Student: The target is Peptidase E from Fluviicola, possibly just one domain of it: MKKLIAVFAFFFVLFSVNAHEYYFAFGEVEYNASTKKLEITLEMSAHDVEFDMKRSGTNLDKHIEDQVKNQAFKKNLETYLAQGFKISNGDLALSLTLIGFDVSPNGMLYAYLESAPVKLDTKLTFCFNLLMESFPDQQNKITFIRNNEKQTAVFLPAKPTEVITL

The starting design is a 90-residue minibinder: SPRFRKPPFSRDPELQMMVYQNFFIRVYKKLDDPEKKQELKQRFQQLVQQGIDRLDNPEFYQELMDLLAQYVPPEKAKNDRDFVRYLFSQ

Predicted complex (target, then binder):
């Protein structure tokens, strides 16, 4: 179902006298049954990521989109993402590899990550607190996809960890 | 399936609306002229209302960016990258 009702609610907020900017990040996590890997796409404001990376001590002398071929920067970005986007399969923390990234014309950073092959346990635990230290109003969201079924979780600064039961 | 290629826009219309709202707010805040502010608000509201079913459409994105570009210095909106970077400056 398209979220037309939710879009109408955003429409009301958009046209209010006190319209407010949104601080958000989105993750789509899909289990590929053929490869047994979790495949992740993260969407985040490139500007906000640059600000947050600088605050956390990462030296940035160029914009993210100008560093797409820079392997040292790719490693720094991978390390940065791992600090605030984490998955545990049951009790086992998963290592995620940054496959690629780019910035779209609308200013969103897209980051693609994968796990190693994994046999899913009965639950996945997500931590998704990227950008929350820099932006107190940040709301992050995951959509988990398995067997053509979707589950969602919302992450807030007060509760940056959520469980998806499998 | 995984997304190993950069898509041009979010696949979630709700997230794309949040992006559009943030662009509008940042242009709106850069304007000093109350008539221009009100004009921009009315035209943005009308465009979004007319395009509510096309929020994830690249052509709608371009229509919205073309509207917003009318309210900033032309040199800041020569291309989408520079325009977006200008909106988030300051």
């Amino acid at each position: 179902m398209k979220k037309l009702i939710a879009v109408f609610a955003f429409f009301f907020v958009l046209f209010s006298v006190n319209a407010h900017e949104y601080y958000f990040a989105f993750g789509e996590v899909e289990y590929n049954a053929s490869t047994k890997k979790l495949e992740i796409t993260l969407e985040m404001s490139a500007h906000d990521v640059e600000f947050d990376m600088k605050r956390s001590g990462t030296n940035l002398d160029k914009h993210i989109e100008d560093q797409v071929k820079n392997q040292a920067f790719k490693k720094n970005l991978e390390t940065y993402l791992a600090q605030g986007f984490k998955i545990s399969n049951g009790d086992l923390a998963l290592s995620l590899t940054l496959i690629g990234f780019d910035v779209s014309p609308n200013g969103m950073l897209y980051a693609y990550l994968e796990s190693a092959p994994v046999k899913l346990d009965t639950k996945l635990t997500f931590c998704f607190n990227l950008l929350m230290e820099s932006f107190p109003d940040q709301q992050n969201k995951i959509t988990f996809i398995r067997n053509n079924e979707k589950q969602t979780a919302v992450f807030l600064p007060a509760k940056p960890t959520e469980v998806i039961t499998l | 399936s995984p997304r190993f290629r950069k898509p041009p826009f979010s696949r979630d219309p709700e997230l794309q609306m949040m992006v559009y709202q943030n662009f509008f707010i940042r242009v709106y805040k850069k304007l000093d002229d109350p008539e221009k502010k009100q004009e921009l608000k009315q035209r943005f509201q009308q465009l979004v209302q007319q395009g509510i079913d096309r929020l994830d459409n690249p052509e709608f994105y371009q229509e919205l960016m073309d509207l917003l570009a009318q309210y900033v210095p032309p040199e800041k909106a020569k291309n989408d990258r520079d325009f977006v970077r200008y909106l988030f400056s300051q």

Where do they meet?

Tutor: The binder's first helix lies against target Glu21, Tyr22, Phe24 and the greasy N-terminal helix. Its opening loop reaches target Tyr110 and Tyr112, and its fourth helix meets target His47, Glu50 and Glu65. All structures and outcomes here are computed, not measured.

Student: The first round edits the binder with Arg5Leu/Ser10Lys/Arg85Lys. Is that a stronger binder?

Tutor: No, it is predicted to be far weaker, with no reliable pose. Originally, loop residues Arg5 and Ser10 make backbone hydrogen bonds to target Tyr112 and Tyr110, while Arg85 pairs with target Glu50 and Glu65. Lysine may bridge two acids less well, but no edit is isolated.

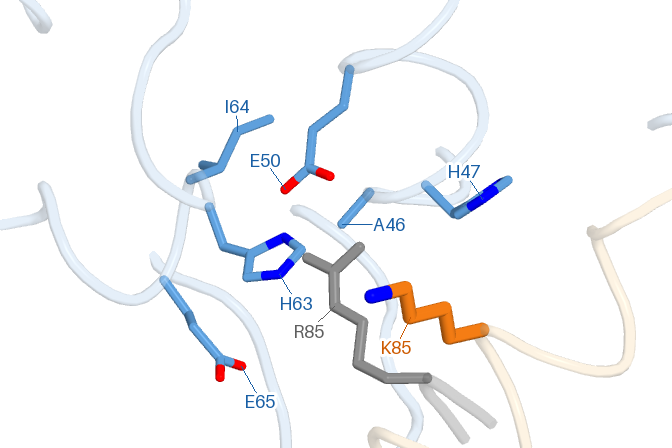
Arg85Lys near target Glu50, His63 and Glu65, with the old side chain gray, the new one orange and target residues blue. Only one of the repeated predictions is pictured each time, with dashes for its possible hydrogen bonds; the text goes by what most predictions agree on, which may be fewer bonds.

Student: Does Met18Lys/Asp80Asn/Phe88Arg retain, exceed or fall short of the starting design's binding?

Tutor: It falls far short in the prediction, and no placement is convincing. Met18, in the first helix, rests on target Tyr22 and Phe24, Phe88 rests on target His47, and Asp80 only grazes the target. Putting charges against those rings is plausibly costly.

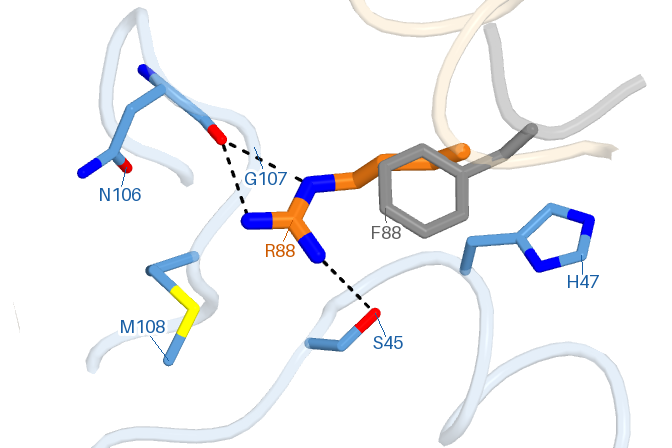
Phe88Arg near target His47 and Asn106.

Student: How does Lys41Gln, in the second helix, affect complex formation?

Tutor: It is predicted to disfavour it strongly. Lys41 brushes target Phe15 and Ser16, whereas glutamine hydrogen-bonds to the Phe15 backbone. Binder Lys6, Met18 and Asn22 lose some packing, though the contacts hardly explain so large a drop.

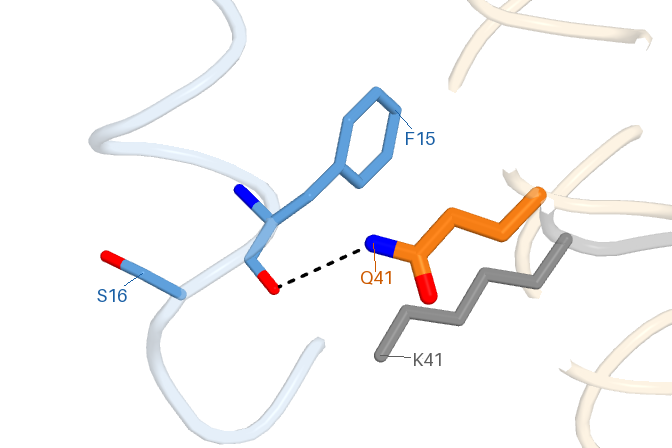
Lys41Gln beside target Phe15 and Ser16.

Student: Does Lys6Glu bind more strongly?

Tutor: No, it is expected to bind about as well. This loop position loses its contacts, including a salt bridge to target Asp102, while binder Pro8 gains a backbone hydrogen bond to target Tyr110. The loop seems adaptable, and we keep the starting design.

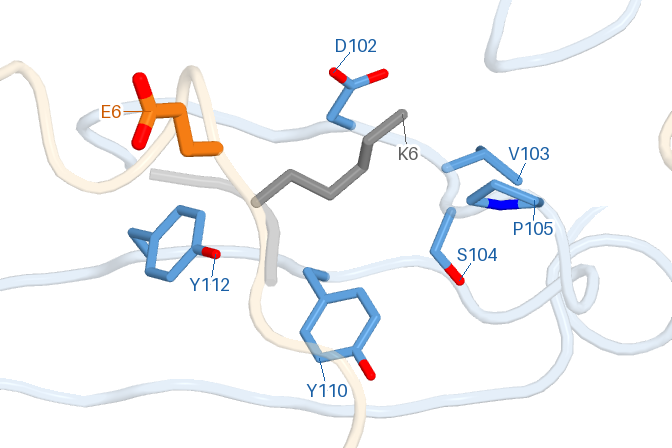
Lys6Glu near target Asp102, Ser104 and Tyr112.

Student: Where does Gln21Met/Lys41Gln stand against the start?

Tutor: Its predicted binding exceeds it, making this the best design so far. In the first helix, Met21 keeps glutamine's contacts with target Leu14 and Tyr22 and adds Phe10 and Val13. Gln41 hydrogen-bonds to the target's Leu14 backbone. Since Lys41Gln alone fares badly, the gain probably comes from methionine suiting this greasy surface.

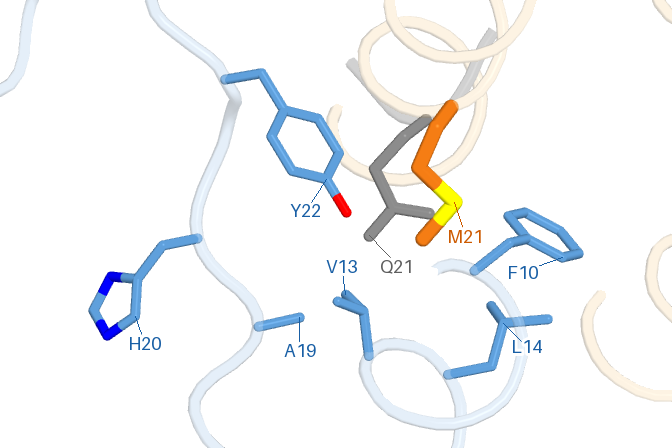
Gln21Met among target Phe10, Val13, Leu14 and Tyr22.

Student: What does Met17Glu/Gln45Leu/Val84Ile do to the complex?

Tutor: Its formation is predicted to be heavily disfavoured, leaving no trustworthy pose. Beforehand, Met17 and Gln45 lie against the target's N-terminal helix, and Val84 against target Asn106. A glutamate facing target Phe10 is one suspect, but the edits cannot be separated.

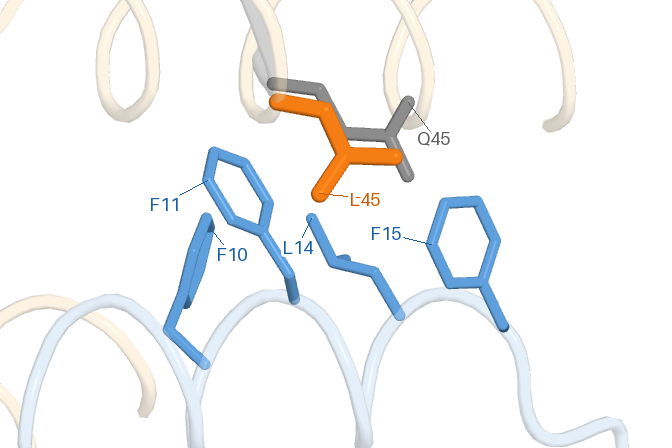
Gln45Leu, laid onto the earlier design's pose, near target Phe11, Leu14 and Phe15.

Student: Is Tyr20Ile/Arg26Lys, both in the first helix, any stronger?

Tutor: No, it is modelled as much weaker. Lys26 preserves the salt bridge with target Glu21, but isoleucine cannot replace Tyr20's hydrogen bond to target Asn106. The binder shifts, and Met21 leaves target Phe10 and Leu14. Either edit could be responsible.

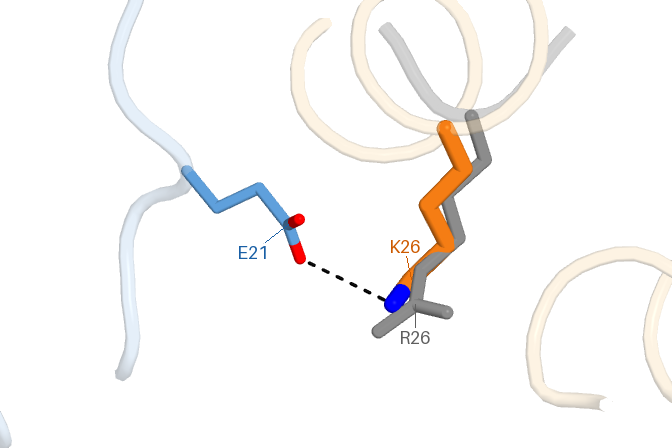
Arg26Lys beside target Glu21.

Student: How does Pro7Gln compare with the best design so far?

Tutor: It exceeds it in predicted binding and is carried forward. Proline sits against target Tyr110, while glutamine only skims Tyr110 and Tyr112, and binder Ile25 gains target Ala19. A freer loop might help, but these contacts don't explain the gain.

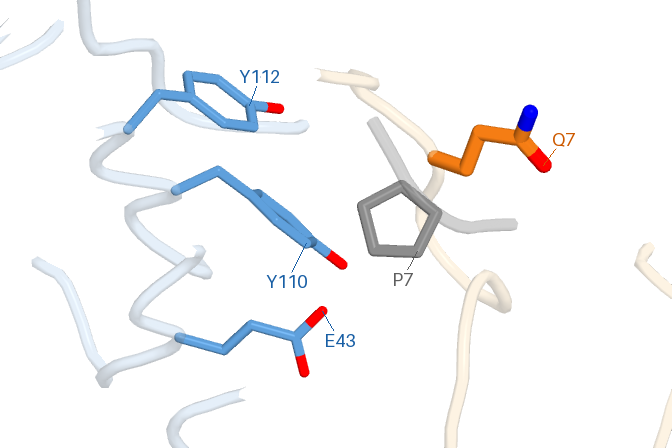
Pro7Gln near target Tyr110 and Tyr112.

Student: What is the effect of Phe23His on complex formation?

Tutor: It is predicted to be essentially unaffected, so the edit is not kept. This first-helix position trades packing on target Asn106 for a hydrogen bond to its backbone. Binder Tyr20 loses its own bond to that residue, so the changes may cancel.

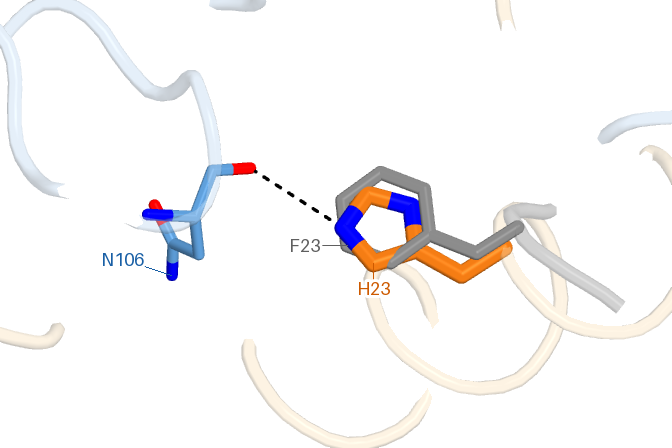
Phe23His beside target Asn106.

Student: Is Phe23His/Asp80Asn a stronger binder?

Tutor: No, predicted binding is again similar, and neither edit is kept. His23 makes the same bond, and position 80, in the fourth helix, loosens its contact with target Pro105. That contact appears to matter little.

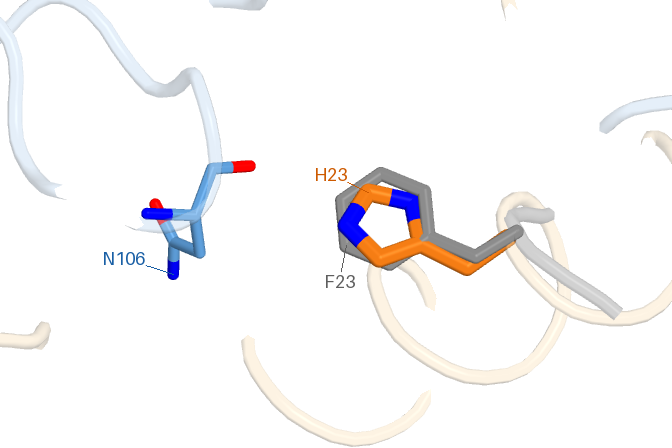
Phe23His, from the double variant, beside target Asn106.

Student: Does Met18Trp match the best design so far?

Tutor: It falls well short, by prediction. Methionine touches target Tyr22 and Phe24, whereas tryptophan touches Phe24 and Phe26, and binder Arg26 loses its salt bridge to target Glu21. The big ring may keep the helix from seating properly.

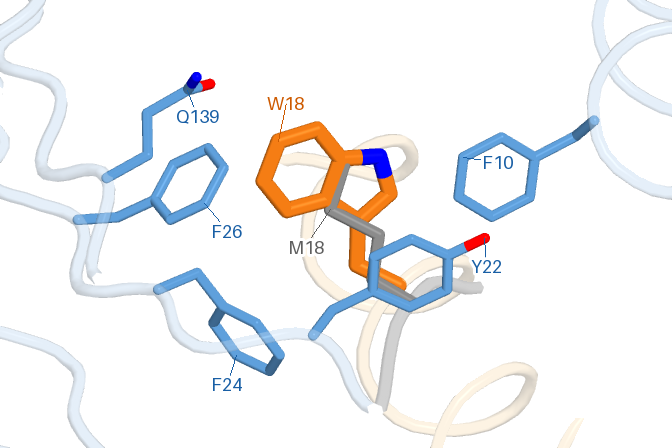
Met18Trp among target Tyr22, Phe24 and Phe26.

Student: And the complex with Ser1Leu/Glu14Asp/Val84Ala?

Tutor: It is predicted to be strongly disfavoured, with an uncertain pose. Ser1 has no lasting contact, but Glu14 pairs with target Lys141 and Val84 meets target Asn106. Shorter side chains might fail to reach either partner.

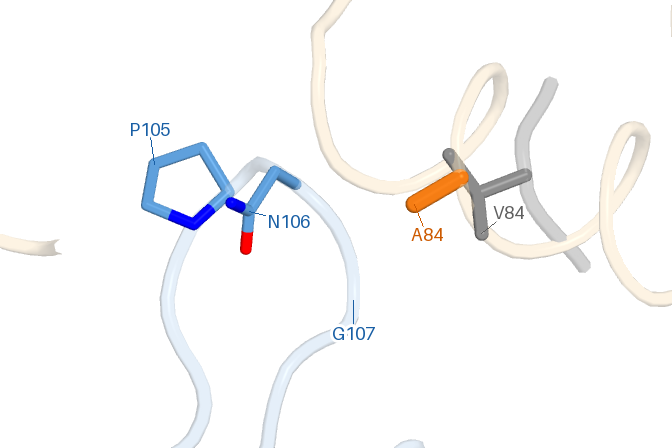
Val84Ala near target Pro105 and Asn106.

Student: Does Met18Leu/Glu35Ala/Asp80Asn bind more strongly?

Tutor: Yes, it is predicted to, and it becomes the best design so far. Leu18 keeps target Tyr22 and Phe24 and adds Phe11 and Phe26. Position 35 stays clear of the target, and Asn80 lets go of target Pro105. A compact hydrophobic side chain fitting among these rings is the likeliest reason, though it is not isolated.

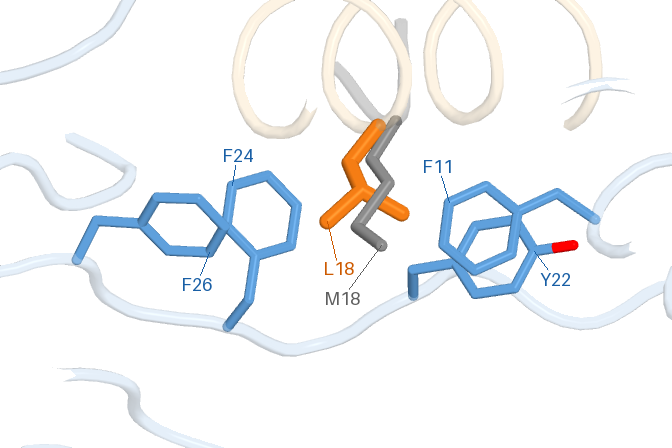
Met18Leu among target Phe11, Tyr22, Phe24 and Phe26.

Student: Does Asn22Tyr/Val48Leu hold on to that binding?

Tutor: It is computed to fall far short, without a dependable pose. Binder Asn22 hydrogen-bonds to the backbone of target Tyr22, and Val48, in the second helix, touches target Phe8. Both replacements are larger and may crowd the interface, and the tyrosine probably forfeits that bond.

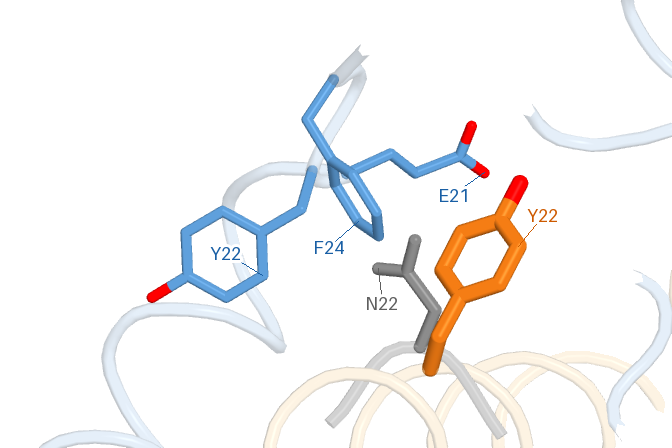
Asn22Tyr near target Glu21, Tyr22 and Phe24.

Student: What happens to complex formation with Asp12Gln/Val84Ile?

Tutor: The prediction strongly disfavours it. Loop residue Asp12 touches target Phe26 and pairs with target Lys141, and neutral glutamine does neither. Ile84 still meets target Asn106, but the binder moves and its Arg3 loses target Glu39. The missing charge may be the cause, although Ile84 is not cleared.

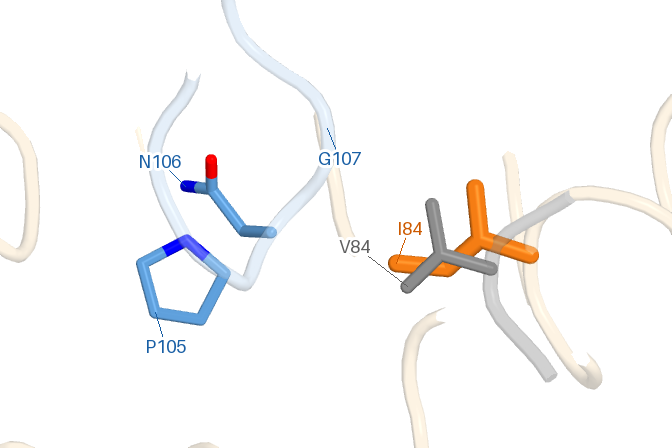
Val84Ile near target Pro105 and Asn106.

Student: Is Leu18Phe/Phe44Tyr/Arg81Gln stronger?

Tutor: No, it is expected to be far weaker, and its placement is unclear. Phenylalanine adds bulk where Leu18 nestles among target rings, tyrosine adds a hydroxyl where Phe44 meets target Phe12, and glutamine cannot make Arg81's salt bridges to target Glu65 and Asp66. Any could contribute.

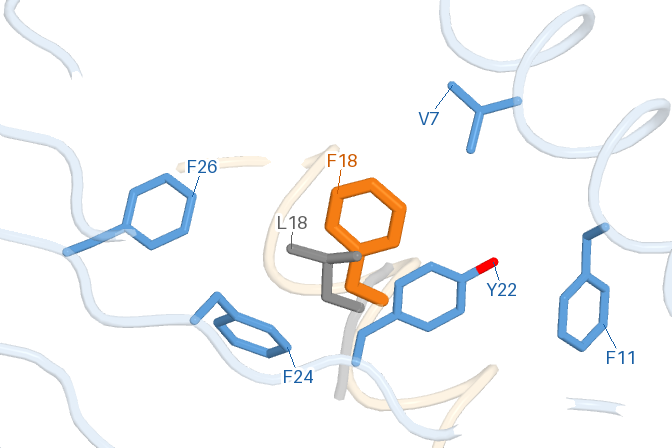
Leu18Phe among target Phe11, Tyr22, Phe24 and Phe26.

Student: How does Ser10Phe/Met21Gly measure up?

Tutor: Its predicted binding falls far short, and the pose changes. Phe10 in the binder loses serine's hydrogen bond to target Glu43. Met21 covers target Phe8, Phe11, Phe12 and Tyr22, while glycine merely grazes Tyr22. Glycine also tends to destabilise helices, but the blame may be shared.

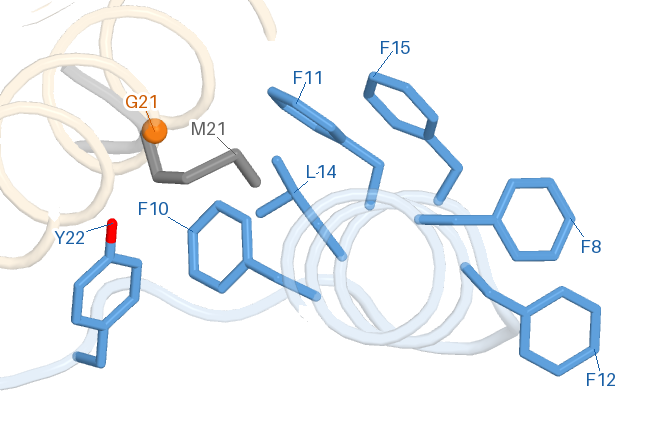
Met21Gly near target Phe8, Phe11, Phe12 and Tyr22.

Student: What does Phe23His do to complex formation in this newer background?

Tutor: It is predicted to leave it about the same, and is not kept. Histidine again swaps packing for a bond to the target's Asn106 backbone. Binder Met21 gains target Phe15, while binder Val84 loses Asn106, perhaps another even trade.

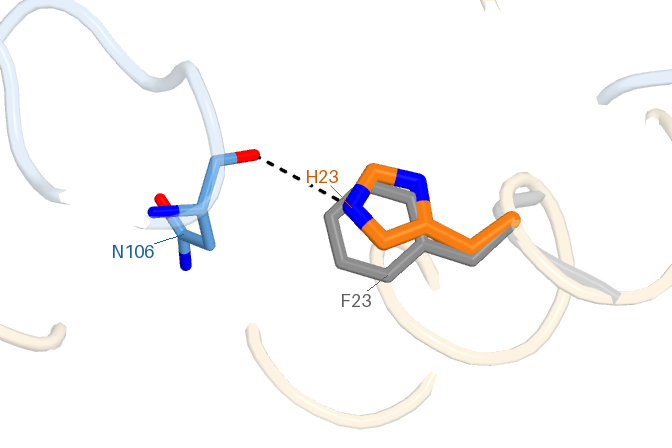
Phe23His next to target Asn106.

Student: Which design is best overall?

Tutor: The one carrying Pro7Gln/Met18Leu/Gln21Met/Glu35Ala/Lys41Gln/Asp80Asn, with a confidently modelled interface and far better predicted binding than the start. Its sequence is: SPRFRKQPFSRDPELQMLVYMNFFIRVYKKLDDPAKKQELQQRFQQLVQQGIDRLDNPEFYQELMDLLAQYVPPEKAKNNRDFVRYLFSQ

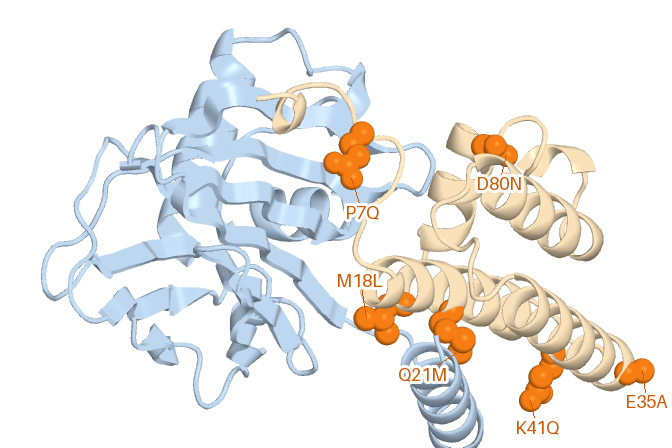
The whole final complex, with the target pale blue, the binder pale orange and side chains that differ from the start as orange spheres.

Student: So what does this target want from a binder?

Tutor: The predictions favour a hydrophobic first helix: leucine at binder position 18, among target Phe11, Tyr22, Phe24 and Phe26, and methionine at 21, against the target's N-terminal helix. That helix's contacts vary between models, so its greasy character is a safer guide than any one pairing.

Around this core, they favour keeping the binder's polar partners: Asn22 for the target's Tyr22 backbone, acidic Asp12 and Glu14 for target Lys141, and Arg81 and Arg85 for the acidic patch around target Glu65. That evidence comes from combined edits, so it is less certain. In the binder's loop, glutamine is preferred to proline at 7, while positions 6, 23 and 80 tolerate the changes tried.

The predictions argue against tryptophan at 18 and Lys41Gln without Met21. More tentatively, they argue against phenylalanine at 18, charges at 17 or 18, glycine at 21, and resizing Val84.